# Reading an antibody interface one swap at a time

The starting design is an antibody Fv aimed at the S1 motif domain of 4-hydroxy-3-methylbut-2-enyl diphosphate reductase from Fusobacterium nucleatum subsp. nucleatum. Every structure and outcome here is a computed prediction, with nothing measured at the bench.

Target sequence: GTTVEKKIKTVADFGLFIELIKGIDGFIPTQFASKEFIKNIRDKFSEGDVVKAQVVEVNKETQKIKLSIK

Starting design: VH: QVQLVQSGAEVKKPGASVKVSCKASGYLDKKIAMHWVRQAPGQGLEWMGWINFIGGFDNYAQKVQGRVTMTADTSTSTAYMDLRSLRSDDTAVYYCARIRPNTDDTVWGQGTTVTVSS VL: DIVMTQTPLSLSVTPGQPASISCKSSQSLVASNGESYLYWYLQKPGQPPQLLIYEVSKRASGVPDRFSGSGSGTDFTLKISRVEAEDVGIYYCMQNEYNRLTFGQGTKVEIK

H: and L: mark the binder's heavy and light chains, and target residues have no prefix. Numbering runs sequentially along each chain.

The heavy chain covers an aromatic patch formed by F14, F17 and F27, while H:R100 makes a salt bridge with D13. The light chain meets the loop carrying F37 and K39, packing against the phenylalanine and offering the lysine the acidic L:E35 and L:E55. Each step builds on the best design so far.

Step 1. L:A31F enlarges a CDR-L1 alanine that rests on F37 and K39. The ranking hardly moves, and the alanine stays. The new ring finds no lasting partner, and neighboring L:S32 and L:N33 each lose contact with part of the loop, so the bulk seems to add nothing.

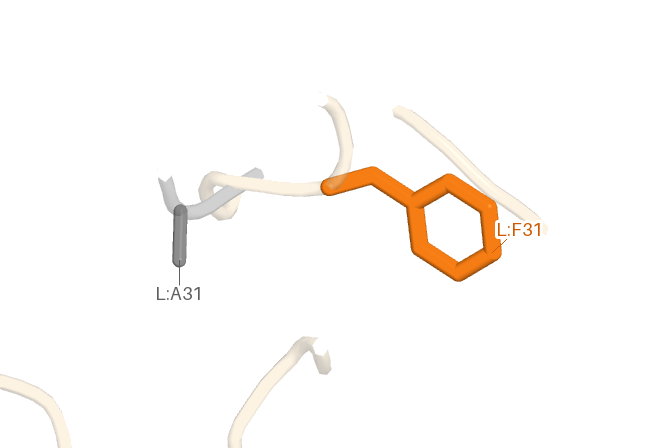
L:A31F, with the old binder laid onto the new pose, the old side chain gray and the new one orange; target residues, blue in other close-ups, are too distant to draw. Each close-up shows one of several predicted models, with close polar atoms joined by dashes; the text counts only contacts that most of the models share.

Step 2. H:N52K puts a positive charge in CDR-H2, where asparagine lies against F14. Predicted affinity falls sharply, and no reliable bound arrangement emerges. A long, basic side chain may be hard to accommodate beside the aromatic patch.

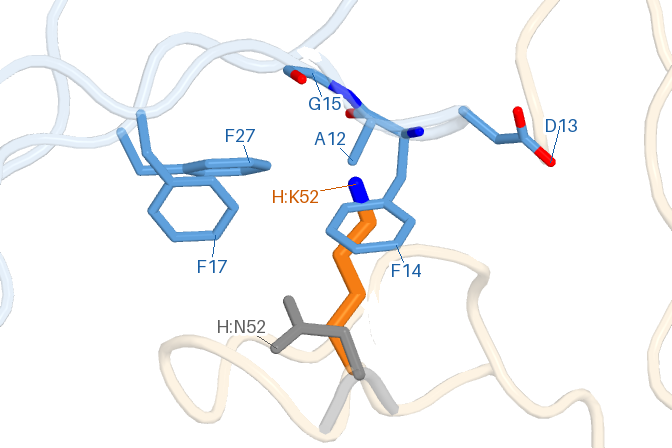
H:N52K laid onto the earlier design's pose, near D13, F14, F17 and F27.

Step 3. H:N52E gives that same neighbor of F14 a negative charge. The design ranks better and becomes the best so far. Glutamate still touches F14 and H:F57 now reaches K66, although some contacts with F37 and K39 slip. An acid may suit a surface bordered by K64 and K66, but it forms no salt bridge.

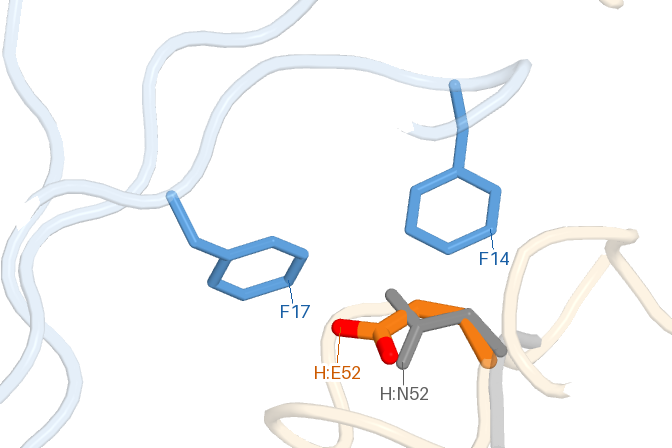
H:N52E beside F14 and F17.

Step 4. H:I32R changes a CDR-H1 residue that grazes D13 and F14, while H:E52M replaces the glutamate on F14. The pair ranks far worse, with no dependable pose. Either the added positive charge or the missing acid could be responsible.

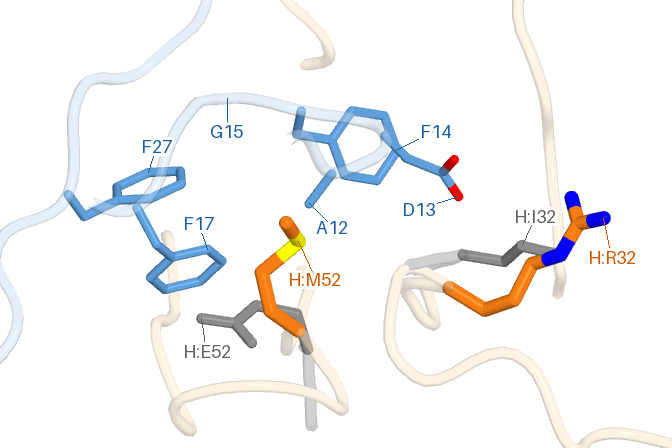
H:E52M and H:I32R, with D13, F14, F17 and F27.

Step 5. H:I54L reshapes a CDR-H2 side chain lying on F17, and H:N102T changes a CDR-H3 residue that brushes N40. Predicted affinity falls. Leucine touches both F14 and F17, and threonine settles against N40, so the contacts do not explain the decline.

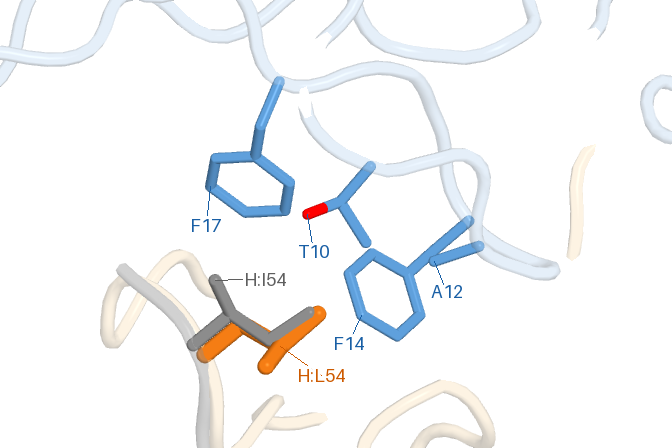
H:I54L among T10, A12, F14 and F17.

Step 6. H:W50I shrinks the CDR-H2 tryptophan that spans F14 and F27. The modelled interface deteriorates badly, leaving the binder's placement uncertain. Isoleucine is hydrophobic too, but probably cannot replace a broad, flat indole against these rings.

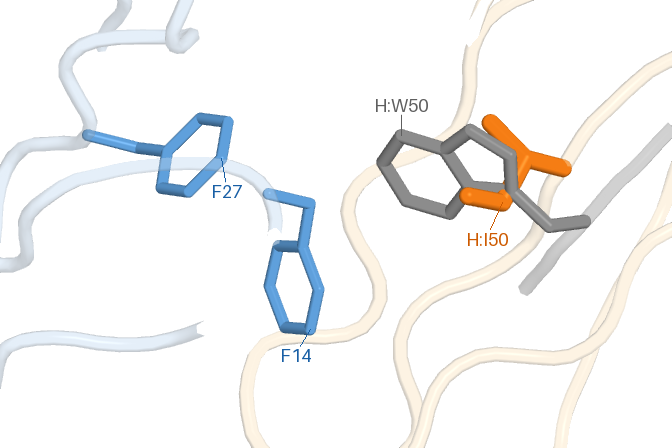
H:W50I next to F14 and F27.

Step 7. H:E52D shortens the acid on F14, and L:Y98D replaces a CDR-L3 tyrosine nestled against T30, Q31 and F37. This variant ranks worse. H:D52 keeps the F14 contact, whereas L:D98 only skims the tyrosine's partners. Lost aromatic packing is a plausible cause, though the swaps are not tested separately.

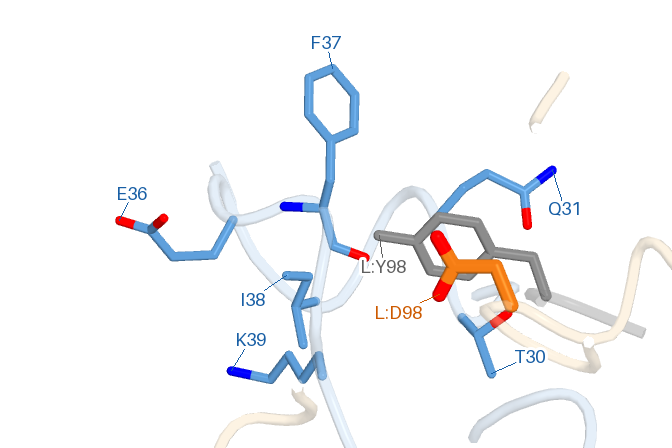
L:Y98D, with T30, Q31 and the loop around F37.

Step 8. H:E52S trades the glutamate on F14 for a small, neutral side chain. The result is a steep fall in predicted affinity. Serine still meets F14, but H:F57 leaves K66 and L:N99 loses its hydrogen bond to the D13 backbone. Glutamate's reach and charge may help seat the surrounding interface.

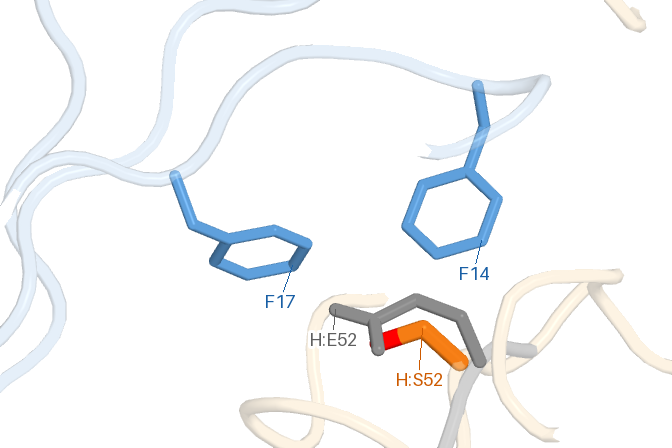
H:E52S beside F14 and F17.

Step 9. H:F57L removes a CDR-H2 ring touching F17, F27, K64, I65 and K66. With it, L:E35Q neutralizes a CDR-L1 acid that has no stable contact in the best design so far. The modelled interface deteriorates. Leucine keeps F17, F27 and K64 but misses I65 and K66, while glutamine remains unengaged. The smaller footprint at H:57 looks the likelier cause.

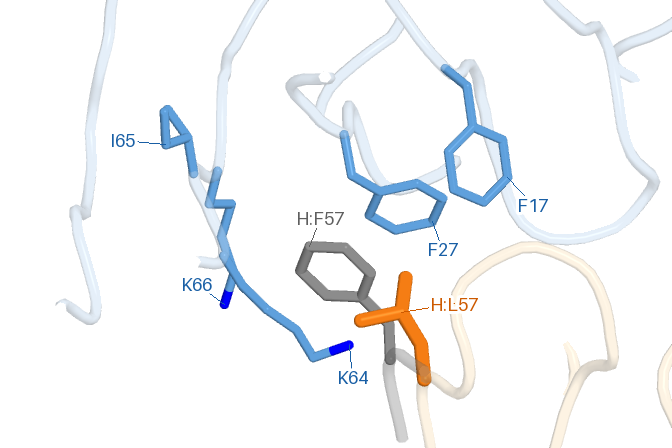
H:F57L, with F17, F27, K64, I65 and K66.

Step 10. H:N102E replaces the asparagine brushing N40, and L:Y37D replaces a CDR-L1 tyrosine that leans on K39 and hydrogen-bonds to its backbone. Predicted affinity rises, and both swaps carry forward. H:E102 lies against K39 and N40 and forms a salt bridge with the lysine, which L:D37 also touches. Extra negative charge around K39 plausibly outweighs bringing H:E102 close to D43.

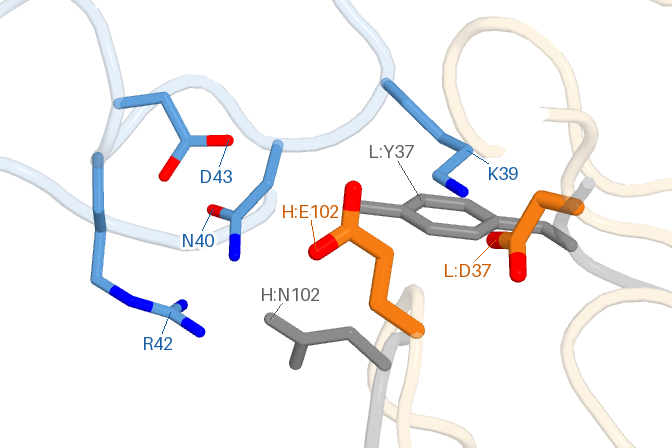
H:N102E and L:Y37D, with K39, N40, R42 and D43.

Step 11. H:F57L again removes the ring on F17, F27, K64 and K66, now alongside L:Y98W, which enlarges the tyrosine on T30, Q31 and F37. Together they rank far worse. Tryptophan adds a contact with E36, but leucine loses K66 and H:I54 comes off F14. Looser heavy-chain packing may be to blame, and the larger ring could carry its own cost.

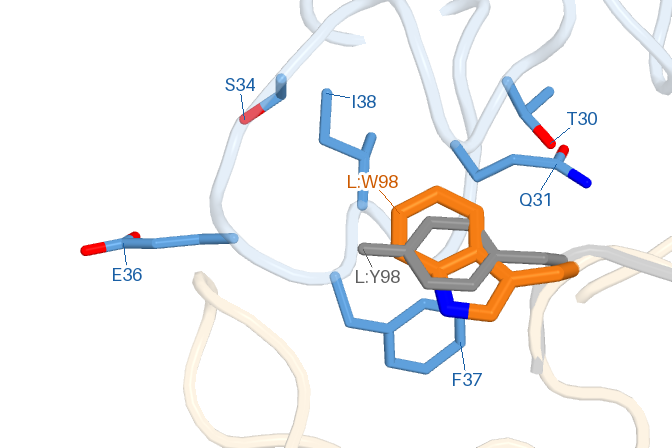
L:Y98W near T30, Q31, E36 and F37.

Step 12. H:G56P alters a CDR-H2 glycine whose backbone hydrogen-bonds to K64, and L:L29F enlarges a CDR-L1 leucine in faint contact with F37. Predicted affinity falls a long way, and no convincing complex forms. Proline may forbid the backbone shape that glycine adopts, although the phenylalanine could also contribute.

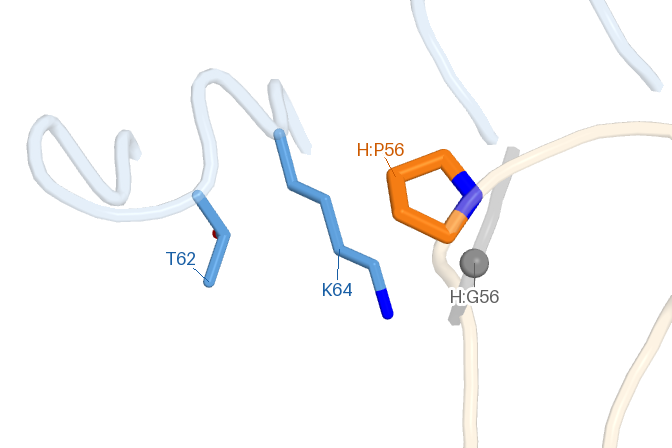
H:G56P beside T62 and K64.

Step 13. H:I32V trims the isoleucine grazing D13 and F14, while L:A31Y puts a ring where alanine meets F37 and K39. The design ranks about level, so neither swap is kept. Valine stays peripheral and tyrosine adds I38, but losses elsewhere include the H:E102 salt bridge to K39. These changes may cancel out.

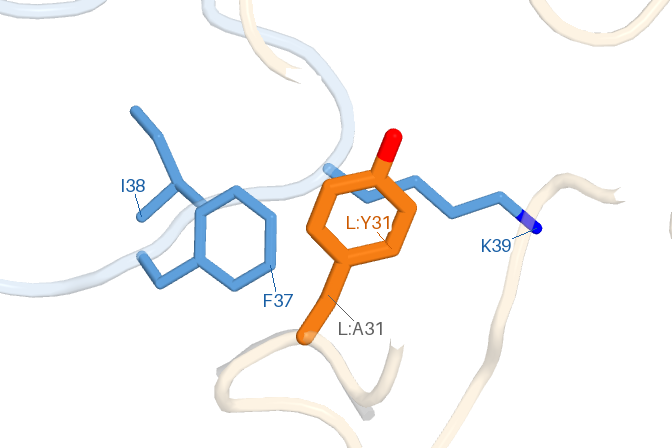
L:A31Y, with F37, I38 and K39.

Step 14. L:S36R lengthens a CDR-L1 serine that just reaches K39, and L:E97I replaces a CDR-L3 glutamate lying on F37. The modelled interface improves, making this the best design so far. The backbone of L:R36 hydrogen-bonds to K39, and L:D37 gains a salt bridge to that lysine as H:E102 and L:E35 lose theirs. Isoleucine keeps the F37 contact and probably suits the nonpolar ring better than an acid does, but neither swap can take sole credit.

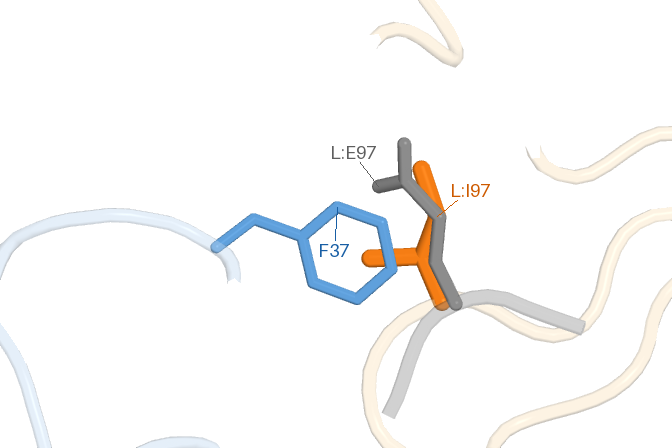
L:E97I next to F37.

Step 15. H:E52F makes the glutamate on F14 aromatic, and L:Y98F strips the hydroxyl from the tyrosine on T30, Q31 and F37. The variant ranks much worse and cannot be placed with confidence. Crowding or lost charge at H:52 would fit the earlier swaps there, though the hydroxyl may matter too.

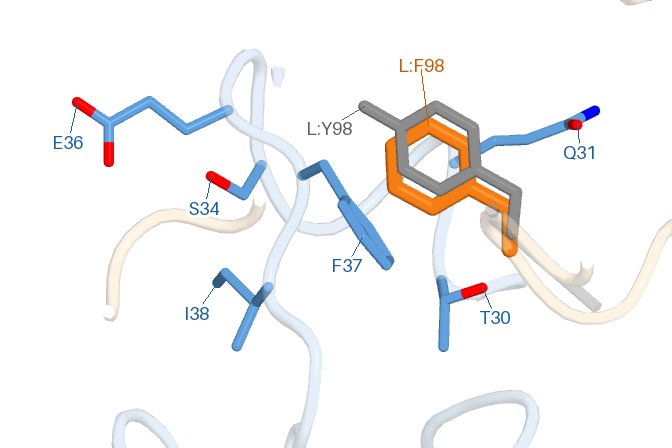
L:Y98F near T30, Q31, E36 and F37.

The best design overall comes from step 14. It carries H:N52E, H:N102E, L:S36R, L:Y37D and L:E97I, ranks far better than the start, and has a confidently predicted interface.

Final design: VH: QVQLVQSGAEVKKPGASVKVSCKASGYLDKKIAMHWVRQAPGQGLEWMGWIEFIGGFDNYAQKVQGRVTMTADTSTSTAYMDLRSLRSDDTAVYYCARIRPETDDTVWGQGTTVTVSS VL: DIVMTQTPLSLSVTPGQPASISCKSSQSLVASNGERDLYWYLQKPGQPPQLLIYEVSKRASGVPDRFSGSGSGTDFTLKISRVEAEDVGIYYCMQNIYNRLTFGQGTKVEIK

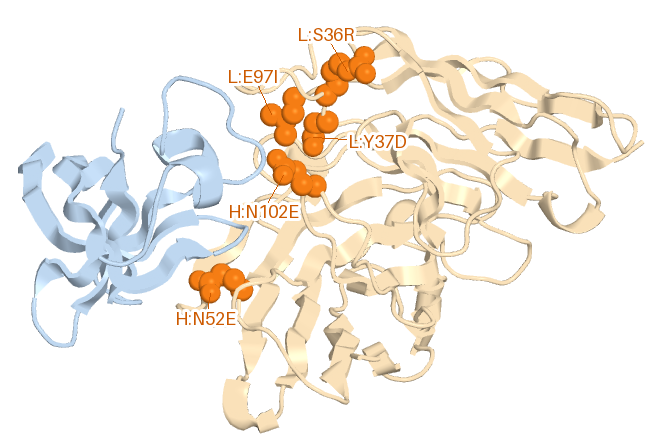
The final complex, with the target pale blue, the binder pale orange and side chains that differ from the start as orange spheres.

On the patch of F14, F17 and F27, the predictions favor large aromatics at H:W50 and H:F57, with the clearest evidence for the tryptophan. Beside F14, they prefer glutamate at H:52 to asparagine, and strongly prefer it to lysine or serine. H:I54 adds hydrophobic packing, the backbone of H:G56 holds K64, and the basic H:K31 and H:R100 pair with E47 and D13.

Around F37, they favor nonpolar and aromatic partners, L:I97 and L:Y98. Around K39, they favor acids at L:D37, L:E55 and H:E102, plus a backbone hydrogen bond from L:R36, though much of this evidence comes from paired swaps. Extra bulk at L:A31 brings no predicted gain. The changes to avoid are those seen in lower-ranked designs: shrinking the interface aromatics, replacing glutamate at H:52 and putting proline at H:56.